The target was a methylated-DNA-[protein]-cysteine S-methyltransferase DNA binding domain-containing protein from the bacterial candidate phyla.

Its sequence, which may represent a single domain, was: MPVDSFSERVIRVIGKIPKGKAATYGQIAAMVYSPRAARMVGQVLRHLPRRMTAPWHRVINSKGMISIENLNVPKPEQARRLQEEGIAVSFRDGNYWVDLKKYLWNPK

The starting binder was a 115-residue nanobody (VHH): QVQLQESGGGLVQAGGSLRLSCAASGSISSADWITWYRQAPGKQREWVATMLKSGSTNYASSVEGRFTLSRDNAKNTVYLQMNSLKPEDTAVYYCNLVRNFKSYWGQGTQVTVSS

Folding the sequences together gives this model.
Amino acid sequence: MPVDSFSERVIRVIGKIPKGKAATYGQIAAMVYSPRAARMVGQVLRHLPRRMTAPWHRVINSKGMISIENLNVPKPEQARRLQEEGIAVSFRDGNYWVDLKKYLWNPK
Amino acid sequence: QVQLQESGGGLVQAGGSLRLSCAASGSISSADWITWYRQAPGKQREWVATMLKSGSTNYASSVEGRFTLSRDNAKNTVYLQMNSLKPEDTAVYYCNLVRNFKSYWGQGTQVTVSS
Repeated sequence: MPVDSFSERVIRVIGKIPKGKAATYGQIAAMVYSPRAARMVGQVLRHLPRRMTAPWHRVINSKGMISIENLNVPKPEQARRLQEEGIAVSFRDGNYWVDLKKYLWNPK
Repeated sequence: QVQLQESGGGLVQAGGSLRLSCAASGSISSADWITWYRQAPGKQREWVATMLKSGSTNYASSVEGRFTLSRDNAKNTVYLQMNSLKPEDTAVYYCNLVRNFKSYWGQGTQVTVSS
């Protein structure tokens, strides 16, 4: 059997998120067959080297918000990277928001 | 707790080679991933290469084709073979290990590449 860790499965799924789309922590957790592990997905991303191929910036919470708990990165940096990919990001009440109805990744 | 010790740094002429070692006080086969970073004076720490638990490796574009990660699980050691060294590779090289959502760092080893 292949020796896959939870972290490796998360990295593989995140790598499939297309440019210009976003996914939620819970969606990634469900796709790696651990649907209650959204917080652990955040922990994987917190420790992932930033320049490694996985597009950590495309992962946000289920409300469409860039959240403090999910990444050890300043919120404006994640917002900027999403905007560079054509994702509209709004700012209100100190938080950054993405319209999930428009940008949520819908894998087949 | 995991303690990491880097070694194998030194002074080398451009075009030369070095092999860095990162020895761990515990099993490296249980690590989620092991990463080399480097930091030149006055610059931010730069990712160099990562080995995942499966043995899969990823490299920064600046070192790909020149640097190779490997490991020896029996010795709890990860190696970074650095070939075709350039003055731009001059830095302190740090080993980093992530396991169970905790990050462990070595103290670093100096690599100096003279022209």

The site combined the target's N-terminal loop and the helix bearing Ser7, Glu8 and Ile11 with a largely helical stretch from Met40 to Met52. Residues are numbered sequentially along each chain, without an antibody numbering scheme. All structures and outcomes described here were predicted by computation, and none was measured in the laboratory.

In the starting model, the binder's complementarity-determining regions (CDRs) divided this surface among them. Trp33 of CDR1 bridged the two target segments, CDR2 faced target Glu8 and Met52, and Val98 and Phe101 of CDR3 covered the region from target Met40 to His47. The binder's framework added Trp47, which lay against target Pro49, Arg51 and Met52.

## Round 1: p.Trp33Phe + p.Leu52Phe

Two binder residues became phenylalanine. Trp33 had touched target Ser7, Ile11, Val44, His47 and Leu48, while Leu52 in CDR2 had rested against target Glu8. The variant was predicted to bind more tightly than the starting design and became the current lead.

The smaller Phe33 kept target Ser7, His47 and Leu48, and Phe52 spread across target Ser7, Glu8, Leu48 and Met52. Binder Ser56 gained a hydrogen bond to target Glu8, binder Ser54 lost its backbone hydrogen bond to that residue, and binder Asp32 lost contact with target Ser7. The paired rings may have fitted the surface between the target segments better, although neither mutation could be credited alone.

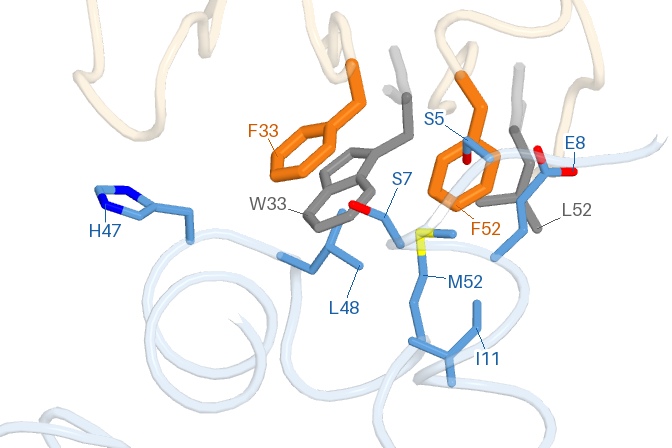
The p.Trp33Phe + p.Leu52Phe mutations, with old side chains in gray, new ones in orange, and target residues including Ser7, Glu8, His47, Leu48 and Met52 in blue. Only one of the repeated predictions is pictured each time, with dashes for its possible hydrogen bonds; the discussion ignores those that don't recur across predictions.

## Round 2: p.Ser30Asn

Binder Ser30, in CDR1, had no persistent contact with the target. Its mutation to asparagine was predicted to leave affinity about the same, and the current lead was kept. Asn30 made no lasting contact either, which probably explained why exchanging small polar side chains mattered little.

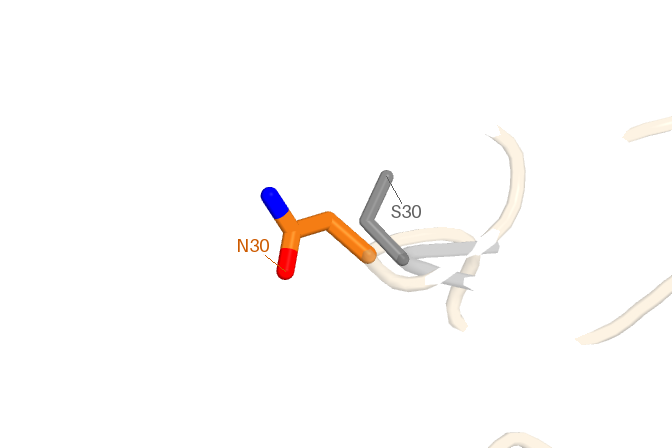
The p.Ser30Asn mutation, with no target residue near enough to be drawn.

## Round 3: p.Phe101Tyr + p.Ser103Tyr

Tyrosine replaced two CDR3 residues: Phe101, which lay against target Met40 and Gln43, and Ser103, which only grazed target His47. With these mutations, the binder's predicted hold loosened greatly, and both were discarded.

The variant could not be placed reliably on the target, so its contacts were unknown. An added hydroxyl at position 101 or a bulky ring at 103 might have disturbed the seating of CDR3.

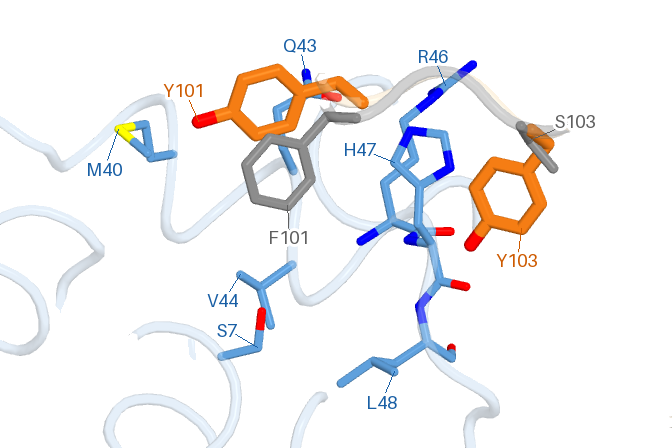
The p.Phe101Tyr + p.Ser103Tyr variant laid onto the earlier design's pose, near target Met40, Gln43, Val44 and His47.

## Round 4: p.Asn58Ile

Asn58 in CDR2, which touched target Met52, became isoleucine. The mutant was classified by prediction as strongly affinity-reducing and was set aside.

No dependable binding arrangement emerged. Although a hydrophobic residue might seem a natural partner for methionine, isoleucine branches close to the backbone and lacks the flat, polar end of asparagine. Either difference could have been responsible.

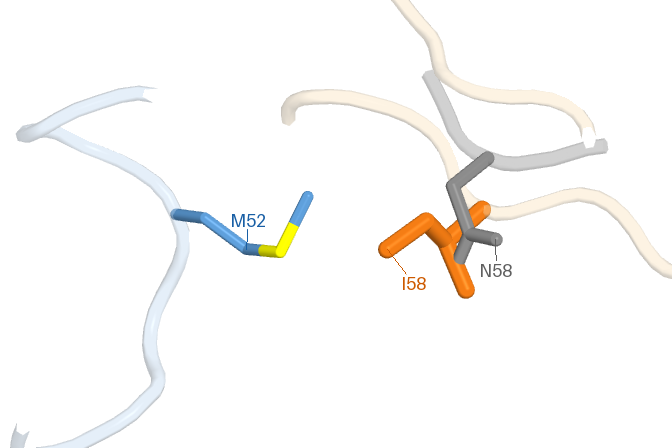
The p.Asn58Ile mutation beside target Met52.

## Round 5: p.Phe101Trp + p.Ser103Leu

In CDR3, tryptophan replaced the Phe101 that met target Met40 and Gln43, and leucine replaced the Ser103 at the edge of target His47. Predicted binding deteriorated sharply, and the current lead stood.

The model gave no trustworthy placement from which to read contacts. Both side chains had grown, making crowding a plausible cause, but their effects could not be separated.

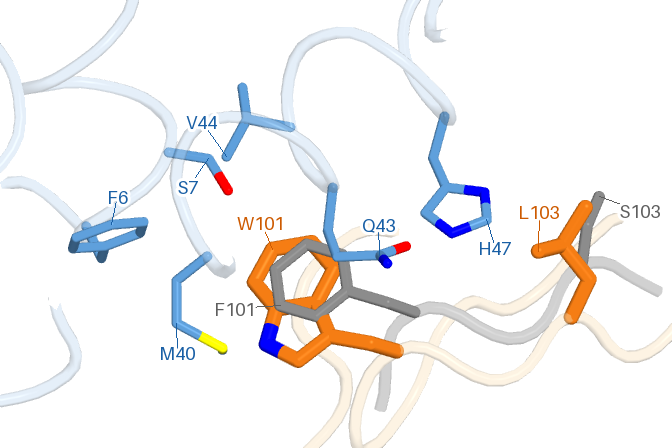
The p.Phe101Trp + p.Ser103Leu mutations, with target residues including Met40, Gln43, Val44 and His47.

## Round 6: p.Phe101His

Binder Phe101, seated against target Met40 and Gln43, was changed on its own to histidine. The variant was expected to bind less tightly than the current lead and was not retained.

His101 touched the same target residues, so the contacts alone did not explain the loss. Its smaller, more polar ring probably made a poorer partner for the nonpolar side chain of Met40.

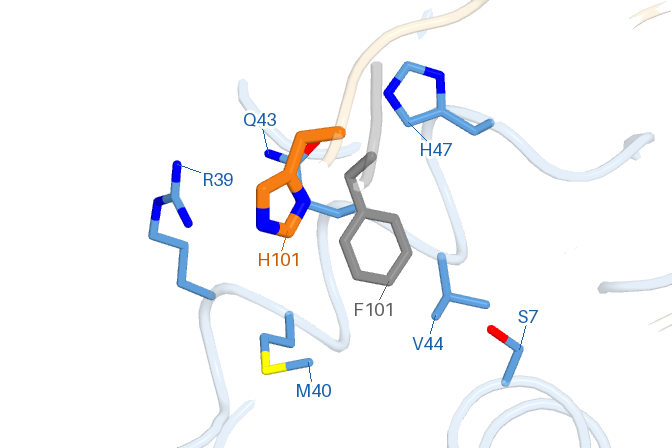
The p.Phe101His mutation, with target residues including Arg39, Met40, Gln43 and Val44.

## Round 7: p.Asn58His

Histidine replaced binder Asn58, the CDR2 neighbor of target Met52. The mutation boosted predicted affinity and was carried into the current lead.

His58 still lay against Met52, and binder Phe52 gained contact with target Ile11. Histidine, unlike isoleucine, preserves the planar, polar character of asparagine, and its ring may have offered the methionine a broader face while settling CDR2 more closely on the target.

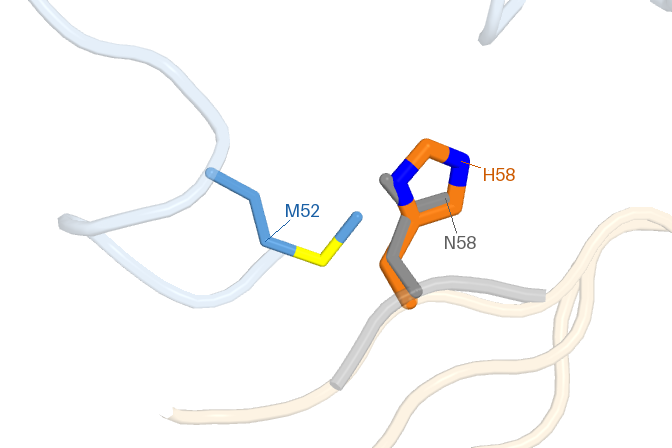
The p.Asn58His mutation beside target Met52.

## Round 8: p.Phe33Glu

Phe33 in CDR1, which contacted target Ser7, His47 and Leu48, became glutamate. With this mutation, the modelled hold on the target weakened drastically, and the variant was dropped.

No reliable complex was predicted. Both tryptophan and phenylalanine had been accommodated here, suggesting that the position needed a nonpolar ring. A carboxylate pressed against target Leu48 would have had to shed water with little compensation.

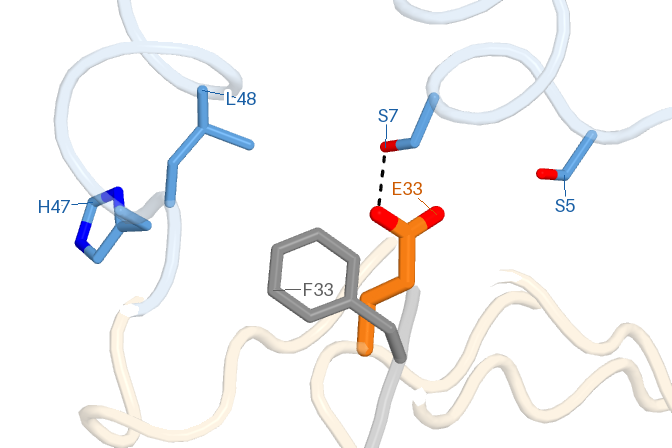
The p.Phe33Glu mutation among target Ser5, Ser7, His47 and Leu48.

## Round 9: p.Ser54Gly + p.Phe101Tyr

Glycine replaced Ser54 in CDR2, which was hydrogen-bonded to target Glu8, and tyrosine replaced binder Phe101 beside target Met40 and Gln43. The prediction classed this mutant as strongly affinity-reducing, so neither mutation was kept.

Gly54 lost the hydrogen bond and merely brushed target Ser5, whereas Tyr101 maintained contact with Met40 and Gln43. The missing serine hydroxyl and a more flexible loop were plausible causes, but the tyrosine hydroxyl could also have carried a cost.

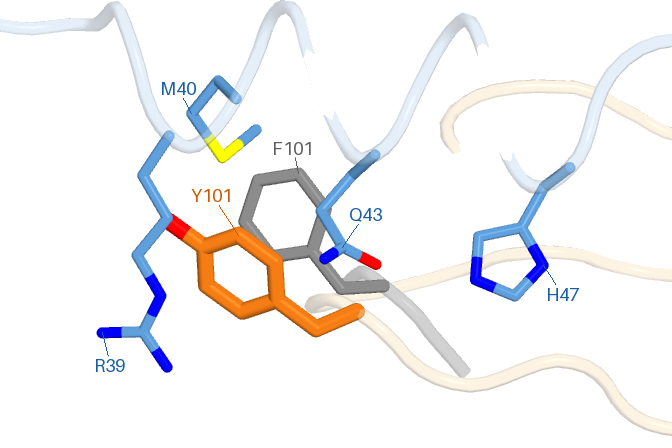
The p.Phe101Tyr mutation near target Arg39, Met40, Gln43 and His47.

## Round 10: p.Phe52Ser + p.Phe101Ile

Binder Phe52, which spanned target Ser7, Glu8, Ile11, Leu48 and Met52, became serine, and binder Phe101, against target Met40 and Gln43, became isoleucine. Computed binding deteriorated severely, leaving the current lead in place.

The variant found no convincing position on the target. Serine could hardly have filled the space vacated by Phe52, and isoleucine offered no flat face at position 101, so either loss or both may have mattered.

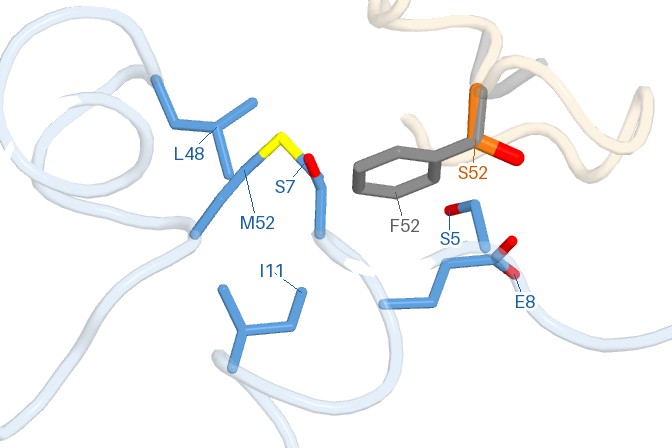
The p.Phe52Ser mutation, with the variant laid onto the earlier design's pose, near target Ser7, Glu8, Ile11, Leu48 and Met52.

## Round 11: p.Ser29Ala

Ser29 in CDR1, which had no stable target contact, became alanine. The variant was expected to bind about as well as the current lead and was not adopted. Ala29 also lacked a steady partner, suggesting that the hydroxyl had contributed little.

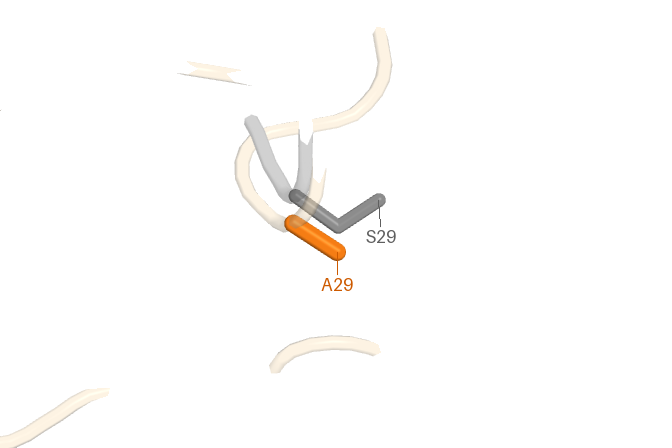
The p.Ser29Ala mutation, with no target residue within drawing distance.

## Round 12: p.Thr50Ser + p.Ser103Asp

Thr50 in CDR2, which touched target Met52, became serine, and Ser103 in CDR3, which skimmed target His47, became aspartate. Together the mutations severely compromised predicted affinity and were rejected.

The bound arrangement was too uncertain to interpret. Removing the threonine methyl group might have weakened packing around Met52, or the new negative charge might have unsettled CDR3.

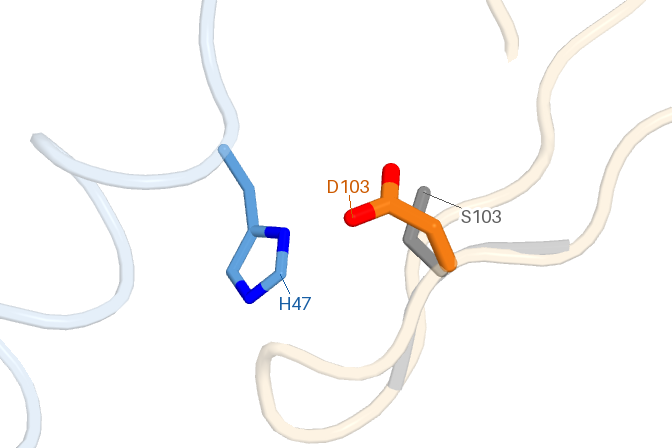
The p.Ser103Asp mutation near target His47, with the variant laid onto the earlier design's pose.

## Round 13: p.Ser30Asn

Binder Ser30, still without a regular target partner, again became asparagine, now in a design containing His58. The predicted hold was essentially unchanged, and the current lead remained. As before, Asn30 formed no lasting contact, consistent with a position outside the interface.

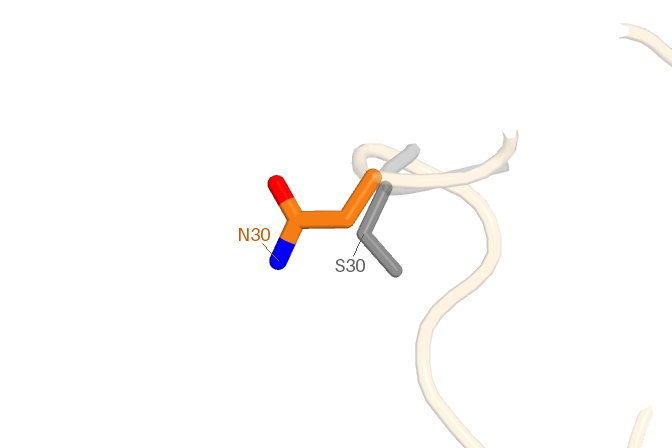
The p.Ser30Asn mutation, with no target residue close enough to appear.

## Round 14: p.Ser54Asn + p.Phe101His

Asparagine replaced binder Ser54, a hydrogen-bond partner of target Glu8, and histidine replaced binder Phe101 at target Met40 and Gln43. The computed classification was strongly affinity-reducing, and the pair was discarded.

No binding geometry could be assigned with confidence. His101 alone had been unfavorable in an earlier lead, and the larger loss here suggested that the longer Asn54 also fitted poorly beside Glu8.

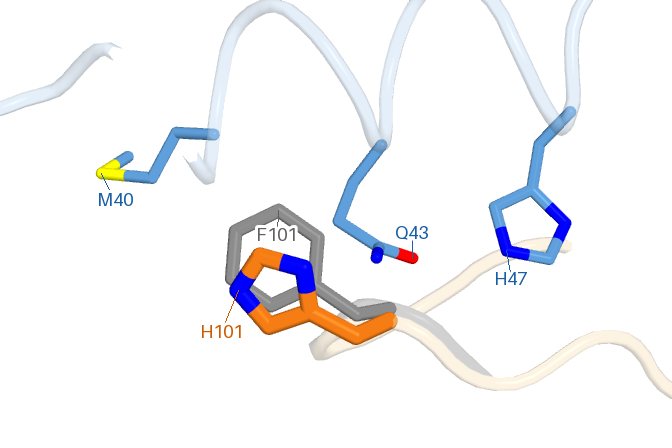
The p.Phe101His mutation near target Met40, Gln43 and His47, with the variant laid onto the earlier design's pose.

## Round 15: p.Phe101His + p.Ser103Glu

In CDR3, Phe101, which rested on target Met40 and Gln43, became histidine, and Ser103, in marginal contact with target His47, became glutamate. Predicted binding deteriorated greatly, and the current lead was retained.

The model settled on no credible complex. Glutamate may have compounded the cost of His101 by adding bulk and charge where a small, neutral residue had sat.

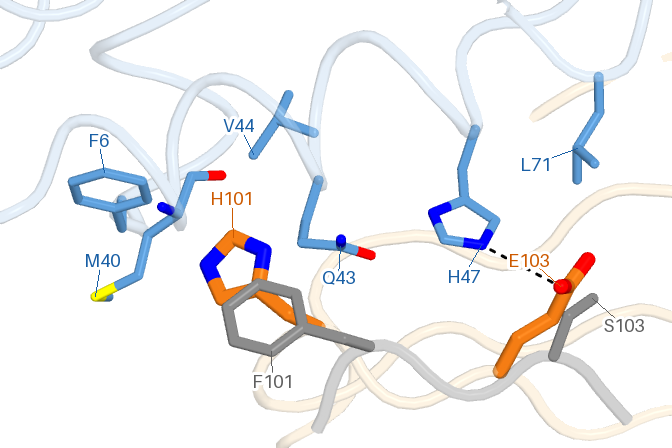
The p.Phe101His + p.Ser103Glu mutations, with target residues including Met40, Gln43, Val44 and His47.

## Round 16: p.Ser29Ala + p.Ser56Arg

Ser29 in CDR1, which lacked a steady contact, became alanine, and Ser56 in CDR2, hydrogen-bonded to target Glu8, became arginine. The variant was predicted to bind more tightly than the current lead and replaced it.

Arg56 formed salt bridges with target Asp4 and Glu8 and a hydrogen bond to the backbone of target Pro2. These apparently outweighed its proximity to the like charge of target Arg12. Because Ala29 made no lasting contact and had been neutral alone, the gain most likely came from the long, positively charged arginine reaching this acidic patch.

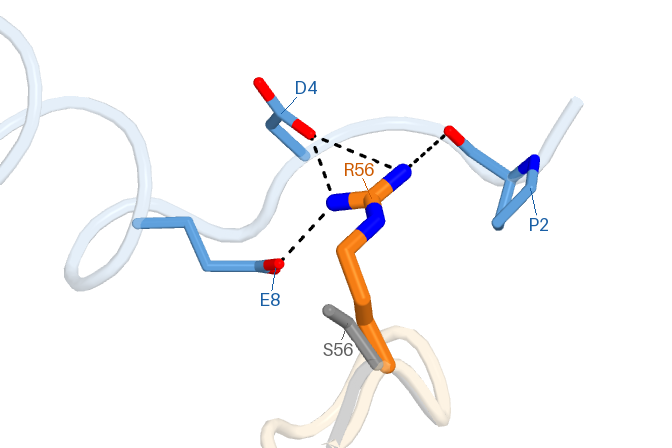
The p.Ser56Arg mutation with target Pro2, Asp4 and Glu8.

## The resulting design

The best design came from round 16 and carried p.Ser29Ala + p.Trp33Phe + p.Leu52Phe + p.Ser56Arg + p.Asn58His. It was predicted to bind far better than the starting nanobody, with a confidently modelled interface.

Its sequence was: QVQLQESGGGLVQAGGSLRLSCAASGSIASADFITWYRQAPGKQREWVATMFKSGRTHYASSVEGRFTLSRDNAKNTVYLQMNSLKPEDTAVYYCNLVRNFKSYWGQGTQVTVSS

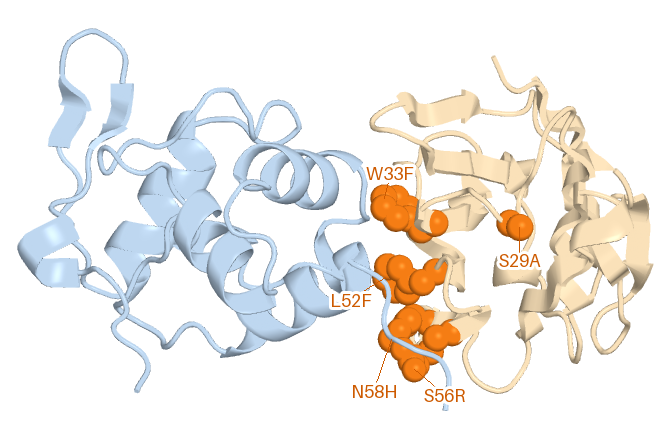
The whole final complex, with the target in pale blue, the binder in pale orange, and side chains that differ from the start as orange spheres.

The predictions favored a binder with an aromatic center: Phe33 against target Ser7, His47 and Leu48, and Phe52 reaching from target Ser7, Glu8 and Ile11 to Leu48 and Met52. Binder Trp47, Thr50 and His58 also surrounded target Met52, with a flat, polar side chain preferred at position 58. Framework Tyr37 and Trp47 met target Pro49, binder Val98 covered target His47, and phenylalanine was the best residue tried at binder position 101, against target Met40 and Gln43. At the target's acidic N-terminal edge, the models favored a small hydrogen-bond donor at binder position 54 and arginine at 56.

The same predictions argued against glutamate at binder position 33, isoleucine at 58 and histidine at 101. They also cautioned against replacing binder Thr50, Phe52, Ser54 or Ser103, although that evidence came only from paired mutations. Conservative changes at binder positions 29 and 30, which made no lasting contact with the target, offered no predicted benefit.